# Reading an antibody interface with riboflavin kinase, swap by swap

The target is riboflavin kinase from the Parcubacteria group: MKSTYTGIVQKGIKRGQALGFPTANISLDDHAVSGIYAARVALEGKEYSAAAFVDHERKVLEAHVLDFSGDLYGKEITIELLQKIRDNKKFENDNALRAAIADDVARIRAYFQNV

The starting antibody Fv, with its heavy (H:) and light (L:) chains each numbered sequentially: VH: EVQLVESGGGLVQPGGSLRLSCAASGYTYSKQHMHWVRQAPGKGLEWVGMIGMYDGITRFNPNFKDRFTISADTSKNTAYLQMNSLRAEDTAVYYCATELQLVNTIAYWGQGTLVTVSS VL: DIQMTQSPSSLSASVGDRVTITCKSSQSIYYHFYKMDLLAWYQQKPGKAPKLLIYWAFVLQSGVPSRFSGSGSGTDFTLTISSLQPEDFATYYCQQNLGYPRTFGQGTKVEIK

Predicted starting complex, target first:
């Protein structure tokens, strides 16, 4: 079963640095959803591949929207969670966290390439 | 695998115009960002700009915005760099390039095409 | 614009030497979503297109020898070649891909003695 979430993209934490980079976050009020996903984002009649992360502390669903070149702030998007890649977990240090994220992204890339 | 082939380089006089092409094959092309990067002889790399092949949105290095335009024909998997009002300092090898999916780092480069602007 | 400054501009070293090249960005290039610094390192040999070595400051691109590594955070980054080989003669560039325009360092030419 695929889960979908619709919302208005909120302003990011680092406004100047995040402008033009394809990151969106929308409000999330679904405690049953957690982890890191391969996802799809629908925006203005177009669909994009994405990586998605559920952030329960901030109560947002964040997505990095692949192949998007424009500005997401203030627009309505729908995020569809396609495949769970990993559950959230604690890491001993930043190097372990970064290695896990690099692996997550590699697995999401493989998902979208059908291999 | 991704393959990129630039064409359209050559000799042109100052003030002239030239259109470069970058034909892509392999990878799922319709959603990729296509970049142009140039390198003057003996000099470093300079990012010229990019186009989102799916959404048509362009980004430019401000140094080129008024003289260069980037466009695409997605039915041909091809991006274009239109260069106008060319100057001697525009002499360079022009590369097209695409990104690692999701990472957004430029990873796949063509072989480049030489543009020479000389009297 | 985010300026990228490399040092040194050139260096000479012997086969087997450990080589380090530094790159400084004029501001943070940290991307919150991935929790990564968006720094890439490229190798370029004469007459050839650049080749991606490292992305996100430390992640080795597929097919790149393990003697190459990247480190650093914030605004200060380092490319290391742990044991220089004859085929490593090249010019090396850092590049940031957080902001527009994308910007490269000036390059570091590595010459083998």
């Amino acid at each position: 079963m695929k889960s979908t979430y619709t919302g208005i993209v909120q302003k990011g934490i680092k406004r100047g640095q995040a402008l033009g980079f394809p990151t969106a976050n929308i409000s999330l009020d679904d405690h049953a959803v957690s982890g890191i996903y391969a996802a799809r984002v629908a925006l203005e009649g177009k669909e994009y591949s994405a990586a998605a992360f559920v952030d329960h502390e901030r109560k947002v669903l964040e997505a990095h929207v692949l192949d998007f070149s424009g500005d997401l702030y203030g627009k309505e998007i729908t995020i569809e969670l396609l495949q769970k890649i990993r559950d959230n977990k604690k890491f001993e240090n930043d190097n372990a966290l970064r290695a896990a994220i690099a692996d997550d992204v590699a697995r999401i890339r493989a998902y979208f390439q059908n291999v | 695998e991704v393959q990129l082939v630039e064409s359209g380089g050559g000799l042109v006089q100052p003030g002239g115009s030239l259109r470069l092409s970058c034909a892509a094959s392999g990878y799922t092309y319709s959603k990729q960002h296509m970049h142009w990067v140039r390198q003057a002889p003996g000099k470093g790399l300079e990012w010229v700009g990019m186009i989102g092949m799916y959404d048509g949105i362009t980004r430019f290095n401000p140094n080129f915005k008024d003289r260069f335009t980037i466009s695409a024909d997605t039915s041909k998997n091809t991006a274009y760099l239109q260069m106008n009002s060319l100057r001697a300092e525009d002499t360079a090898v022009y590369y097209c390039a695409t990104e690692l999916q999701l990472v957004n780092t430029i990873a796949y480069w063509g072989q480049g095409t030489l543009v020479t602007v000389s009297s | 614009d985010i300026q990228m400054t490399q040092s040194p501009s050139s260096l000479s070293a012997s086969v087997g030497d450990r080589v380090t090249i530094t790159c400084k960005s004029s501001q943070s290039i940290y991307y919150h979503f991935y929790k990564m610094d968006l720094l890439a390192w490229y190798q370029q040999k004469p007459g050839k297109a650049p080749k991606l070595l490292i992305y996100w400051a430390f992640v080795l691109q597929s097919g790149v020898p393990s003697r190459f590594s990247g480190s650093g955070s914030g605004t200060d980054f380092t490319l290391t070649i742990s044991s220089l080989q004859p085929e490593d003669f090249a010019t090396y560039y850092c590049q940031q891909n957080l902001g527009y325009p994308r910007t490269f360092g000036q390059g570091t030419k590595v010459e083998i003695k």

Every structure and binding effect we discuss is a model prediction, and experiments might tell a different story.

## Step 1: L:Y34F

We begin in CDR-L1 with L:Y34F, which is predicted to strengthen binding. The tyrosine rests against the target's H64, I101 and V105 (target residues carry no prefix), and phenylalanine keeps that packing. The hydroxyl has no hydrogen bond to the target, so removing it may spare the cost of burying a polar group beside hydrophobic side chains. Farther away, H:H33 gains contact with the D67–F68 loop. This design becomes our reference, the best so far, on which the next swap is made.

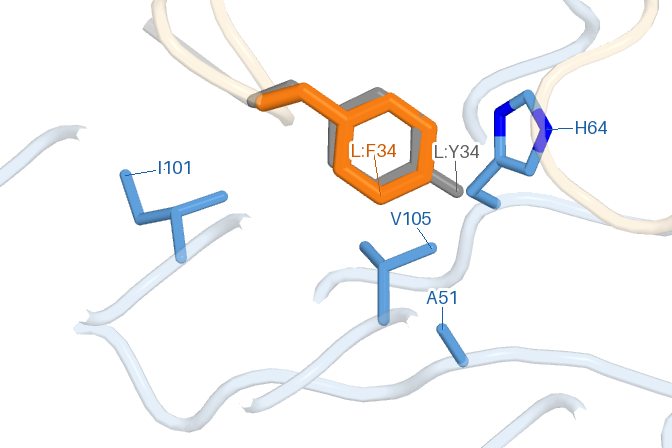
L:Y34F near A51, H64, I101 and V105, with the old side chain in gray, the new one in orange and target residues in blue. The close-ups each come from a single predicted structure, whose polar contacts are dashed; the discussion ignores those that don't recur across predictions.

## Step 2: H:Q32H and H:H33L

Next come two neighbors in CDR-H1, H:Q32H and H:H33L, and together they give a predicted gain. H:32 only grazes D67, before and after. At H:33, leucine gives up histidine's hydrogen bonds to the backbone of D67 and F68 but still packs against both. Meanwhile, a close approach between the negative charges of H:E99 and D67 disappears. Relief of that repulsion could contribute, though we cannot credit either swap alone. Both enter the reference.

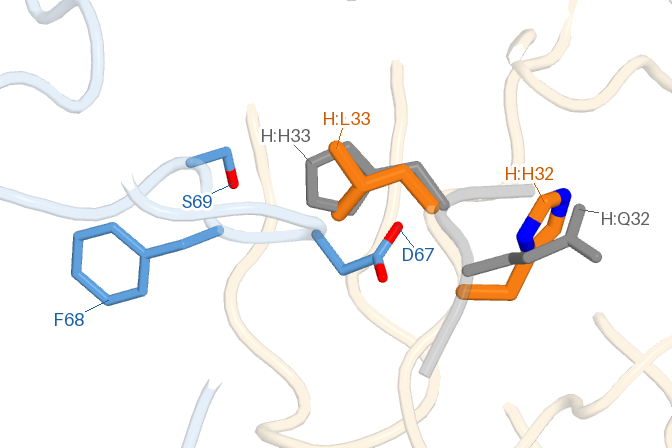
H:Q32H and H:H33L beside target residues D67, F68 and S69.

## Step 3: H:L33F

With H:L33F, predicted binding stays about the same. The ring covers D67 and F68, as leucine does, and extends to S69. However, H:M50 loses its own contact with S69, and H:L102 loses a backbone hydrogen bond to H64. The gains and losses may simply cancel, and we keep leucine.

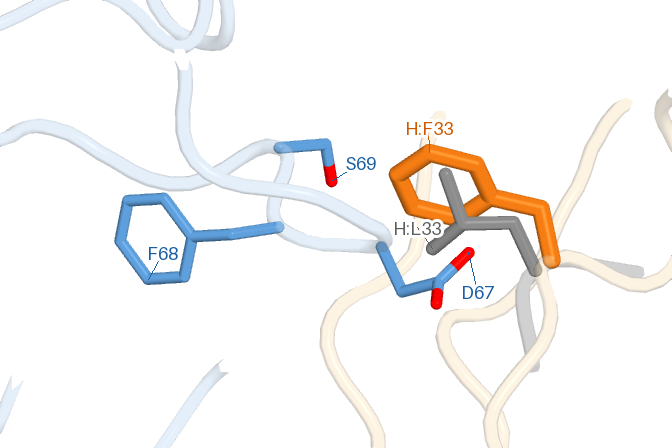
H:L33F against the target loop of D67, F68 and S69.

## Step 4: L:Y31G

Back in CDR-L1, L:Y31G is expected neither to help nor to hurt. That is surprising, because the tyrosine packs against F21, T23 and H64 and hydrogen-bonds to the last two. Glycine makes no lasting contact, and neighboring L:H32 lets go of I13. The contacts don't explain why so much can go at no apparent cost. Tyrosine stays in the reference.

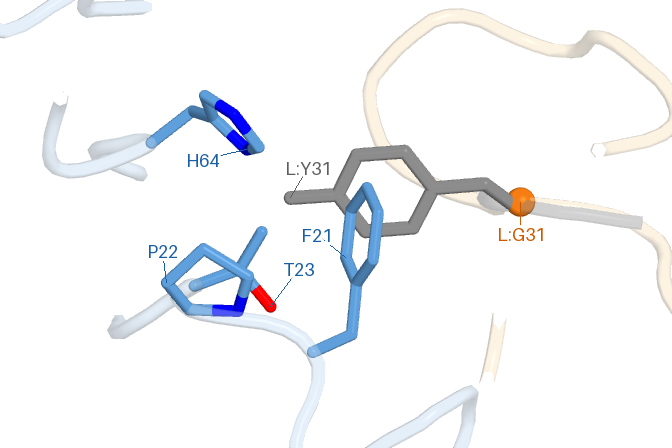
L:Y31G with target residues F21, P22, T23 and H64.

## Step 5: H:M50T and L:M36W

The pair H:M50T, in CDR-H2, and L:M36W, in CDR-L1, is predicted to weaken binding. The shorter threonine no longer reaches S69. Tryptophan keeps methionine's contact with I101 but trades R98 for A102 and V105, farther along that helix. H:L33 also comes away from D67 and F68, although H:D55 gains hydrogen bonds to S69. Poorer packing on that loop may be the cost, and either swap could be responsible. We take neither forward.

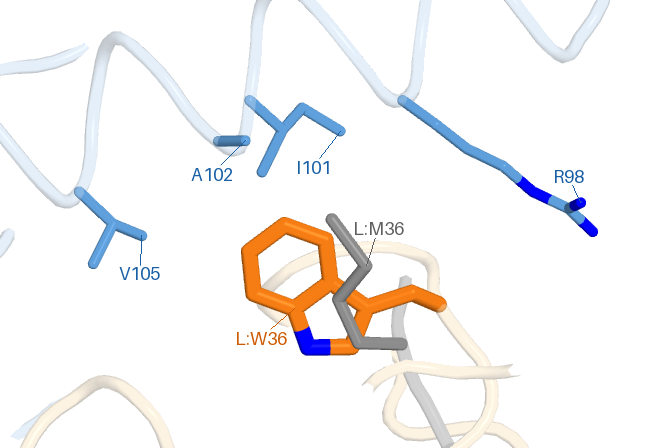
L:M36W along the target helix bearing R98, I101, A102 and V105.

## Step 6: H:N104Q

In CDR-H3, H:N104Q makes no appreciable difference to the prediction. Asparagine packs against F21 and hydrogen-bonds to H64, whereas glutamine, one carbon longer, lies against P22 instead. So the hydrogen bond appears dispensable, at least when other packing replaces it. The reference is unchanged.

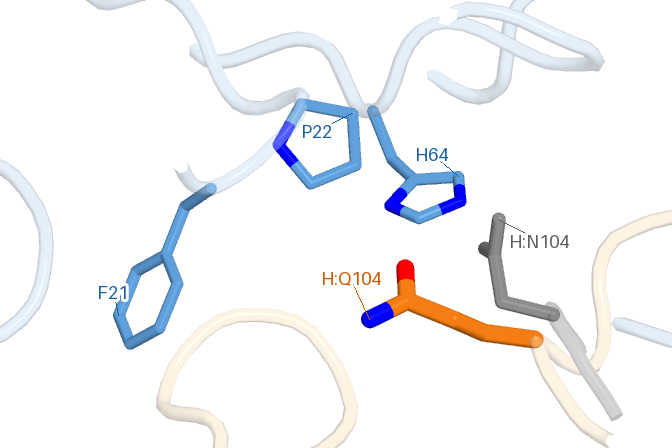
H:N104Q near target residues F21, P22 and H64.

## Step 7: H:I57F and L:F34L

Combining H:I57F with L:F34L leaves the design about as likely to bind, by the model. In CDR-H2, phenylalanine adds F68 to isoleucine's contact with G70, and its backbone hydrogen-bonds to S69. The smaller leucine at L:34 leaves H64 and only brushes I101 and V105. CDR-H3 adjusts too: H:Q101 hydrogen-bonds to D67, and H:L102 gains A51 while losing R109 and its backbone bond to H64. These changes may offset one another, and the pair is set aside.

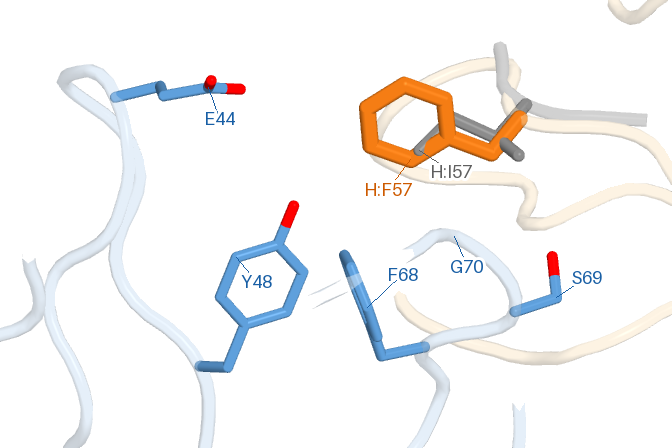
H:I57F with target residues E44, Y48, F68, S69 and G70.

## Step 8: H:H32K and L:Y30E

Now two swaps that introduce charge, H:H32K and L:Y30E: predicted binding is essentially level. Lysine, like histidine, hardly meets D67. Glutamate forms a salt bridge with R98, where tyrosine has no stable contact, while L:K35 gains a backbone hydrogen bond to R98 and loses its packing on I101. Salt bridges often repay little more than the cost of shedding water, which may be the case here. Neither swap is kept.

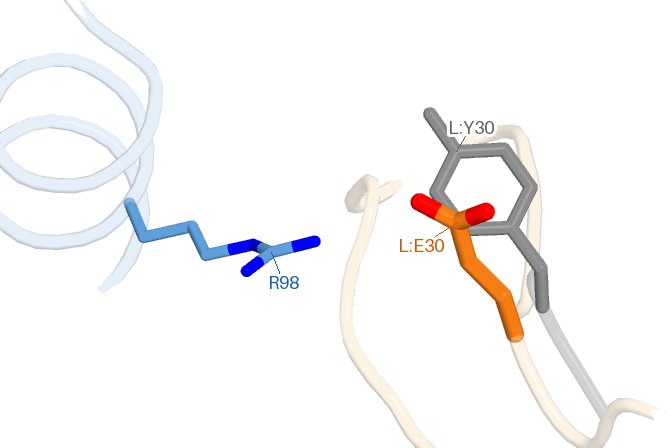
L:Y30E and the target's R98.

## Step 9: L:F33H and L:F58V

For L:F33H with L:F58V, the model predicts a large loss. L:F33 lies across the target's strands, touching T23, A51, A52, F53, E62, A63 and H64. The smaller, more polar histidine retains only E62, to which it hydrogen-bonds, and L:Y31 loses hold of H64. In CDR-L2, valine gives up phenylalanine's packing on R98. Uncovering the strand surface is a plausible main cause, but this step cannot separate the swaps. The reference stands.

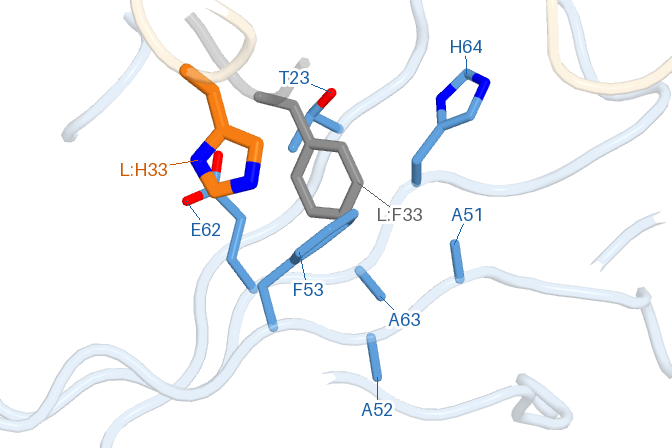
L:F33H over target residues T23, A51, A52, F53, E62, A63 and H64.

## Step 10: H:L102I

H:L102I, in CDR-H3, brings neither a predicted gain nor a loss. Both isomers pack against L66, V105, I108 and R109, and both make the backbone hydrogen bond to H64. This largely hydrophobic site seems to accept either branching pattern. We stay with leucine.

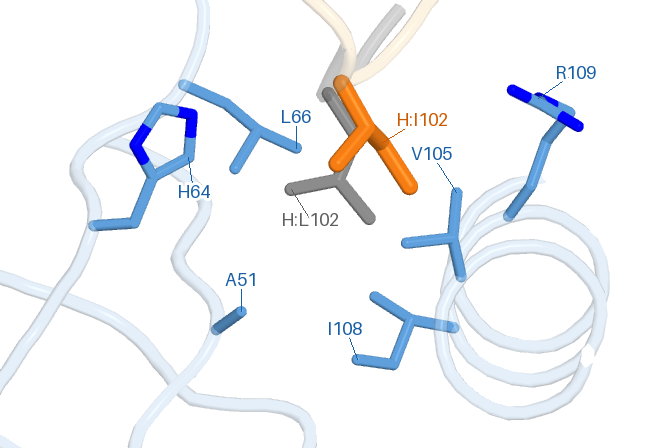
H:L102I among target residues A51, H64, L66, V105, I108 and R109.

## Step 11: H:N104M, L:F34L and L:L98V

A design carrying H:N104M, L:F34L and L:L98V is predicted to bind better. Methionine exchanges asparagine's F21 contact and H64 hydrogen bond for packing on P22 and H64. In CDR-L3, valine touches F21, where leucine touches L19. L:L34 again sits only lightly against I101 and V105.

CDR-H3 adjusts as it does in step 7, which shares L:F34L and comes out level, so that adjustment alone is unlikely to be the explanation. Nonpolar packing around F21 and P22 is a reasonable candidate, though no swap is isolated. All three join the reference.

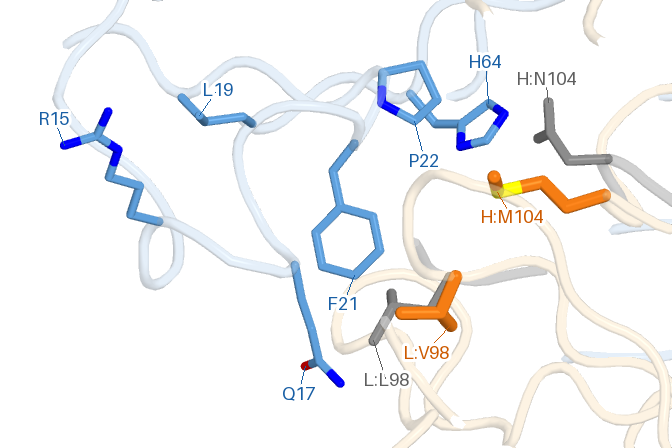
H:N104M and L:L98V with target residues R15, Q17, L19, F21, P22 and H64.

## Step 12: L:Y31S

We return to L:31 with L:Y31S, and this design is far less likely to bind, by the model. Serine keeps none of tyrosine's packing on F21, P22 and H64, or its hydrogen bonds to T23 and H64. The whole antibody shifts: H:K31 loses its bond to the E47 backbone, and H:L33 leaves D67 and F68.

Why, then, is glycine tolerated in step 4? That design still has H:N104 and L:F34 to engage H64, so tyrosine may matter more now. Glycine and serine could also shape the loop differently. We keep tyrosine.

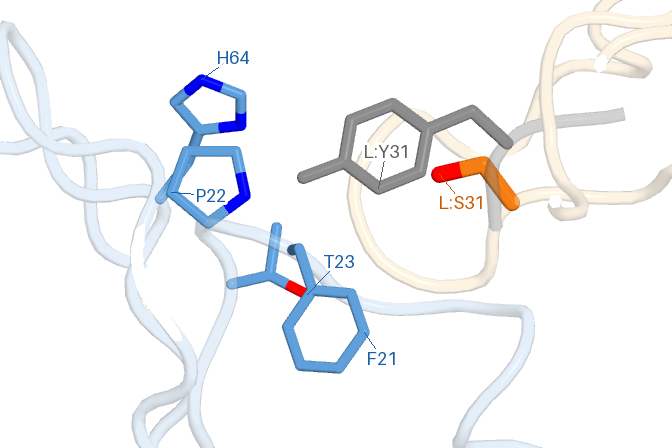
L:Y31S beside target residues F21, P22, T23 and H64.

## Step 13: H:L100F

H:L100F, in CDR-H3, is expected to hurt. Leucine scarcely reaches R109, and phenylalanine does pack against it. But H:Y54 loses its hydrogen bond to the E47 backbone, and L:K35 loses L97 and its backbone bond to R98. Perhaps accommodating the ring strains the fit elsewhere. The swap is dropped.

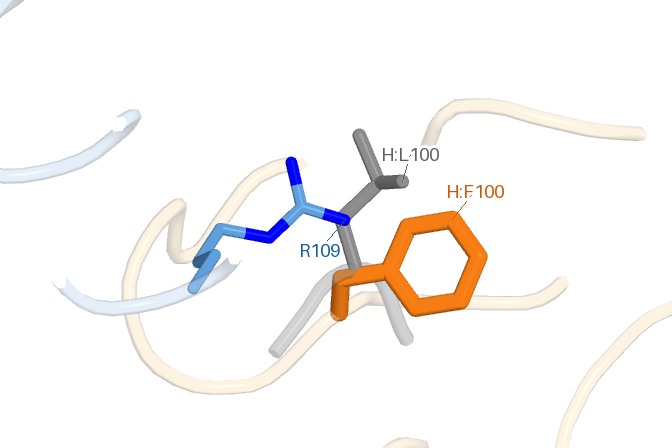
H:L100F next to the target's R109.

## Step 14: L:F33Y

L:F33Y adds just a hydroxyl, and it is predicted to weaken binding sharply. Tyrosine still packs against T23, A51, E62 and H64, and even hydrogen-bonds to the A51 backbone, but it no longer touches A63. That modest change hardly accounts for so large an effect. Taken with the histidine in step 9, it suggests a snug site that tolerates polar ring groups poorly. Phenylalanine remains.

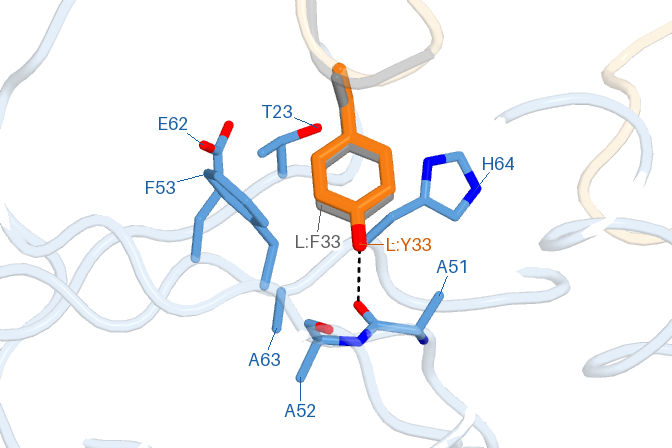
L:F33Y over target residues T23, A51, A52, F53, E62, A63 and H64.

## Step 15: L:Q27N

With L:Q27N, early in CDR-L1, the prediction holds steady. Neither amide makes a persistent contact with the target, so shortening the side chain probably has little to disturb. We leave glutamine in place.

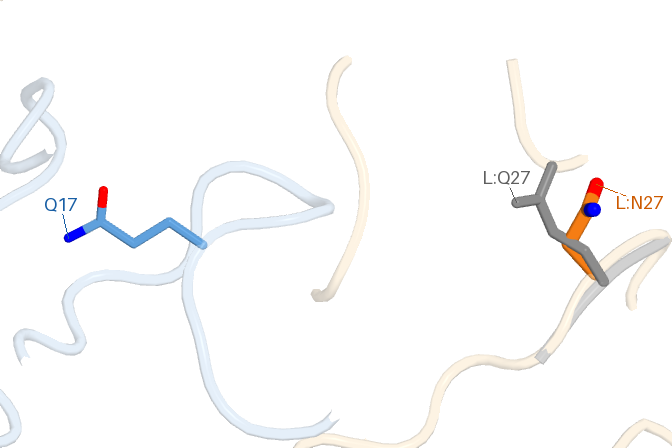
L:Q27N and the target's Q17.

## Step 16: H:L100I

H:L100I is predicted to bind about as well as the reference. Isoleucine packs against R109, which leucine only skims, without the distant losses seen with phenylalanine. Since neither replacement helps, more contact with R109 from here seems to be worth little. Leucine is retained.

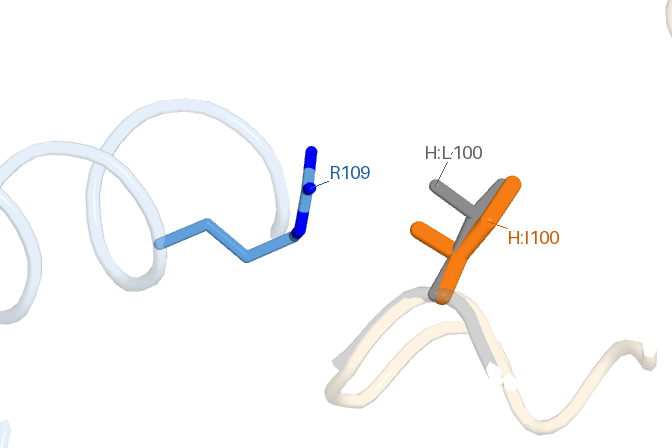
H:L100I next to the target's R109.

## What this target wants from a binder

The best design overall is the one from step 11, predicted to bind far better than the start, with a confidently modelled interface. It carries H:Q32H, H:H33L, H:N104M, L:L98V and L:Y34L, the last reached by way of phenylalanine.

Its sequence is: VH: EVQLVESGGGLVQPGGSLRLSCAASGYTYSKHLMHWVRQAPGKGLEWVGMIGMYDGITRFNPNFKDRFTISADTSKNTAYLQMNSLRAEDTAVYYCATELQLVMTIAYWGQGTLVTVSS VL: DIQMTQSPSSLSASVGDRVTITCKSSQSIYYHFLKMDLLAWYQQKPGKAPKLLIYWAFVLQSGVPSRFSGSGSGTDFTLTISSLQPEDFATYYCQQNVGYPRTFGQGTKVEIK

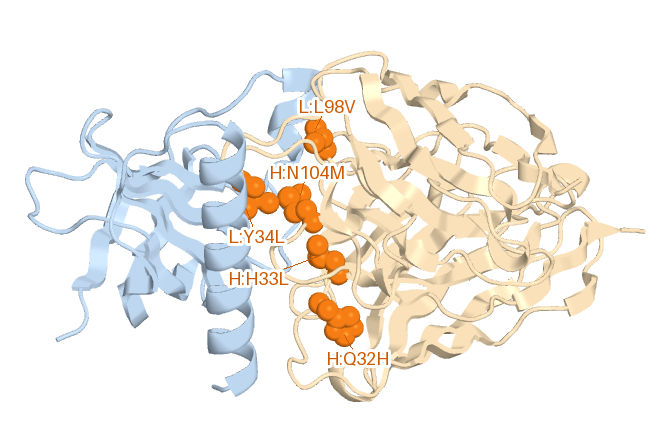
The whole final complex, with the target in pale blue, the binder in pale orange and side chains that differ from the start as orange spheres.

The predictions favor an interface centered on the target's H64 and its neighboring strands. L:33 wants phenylalanine's plain nonpolar ring over A51 and A63. In the final setting, L:31 wants tyrosine, which packs on F21 and P22 and hydrogen-bonds to T23 and H64. H:102 takes leucine or isoleucine against L66, V105 and I108.

Around that center, the models favor nonpolar side chains. Phenylalanine does better than tyrosine at L:34. Leucine there, methionine at H:104, valine at L:98 and leucine at H:33 are each supported only as part of a combination. The final design also keeps H:M50 on S69, and L:M36 and L:F58 on R98, all positions changed only in pairs that fare worse.

What the predictions advise against is a polar ring at L:33, serine at L:31 in this setting, and phenylalanine at H:100. Nor does a new contact guarantee anything: the salt bridge to R98, the hydrogen bond to A51 and the extra packing on R109 all appear in designs with no predicted gain.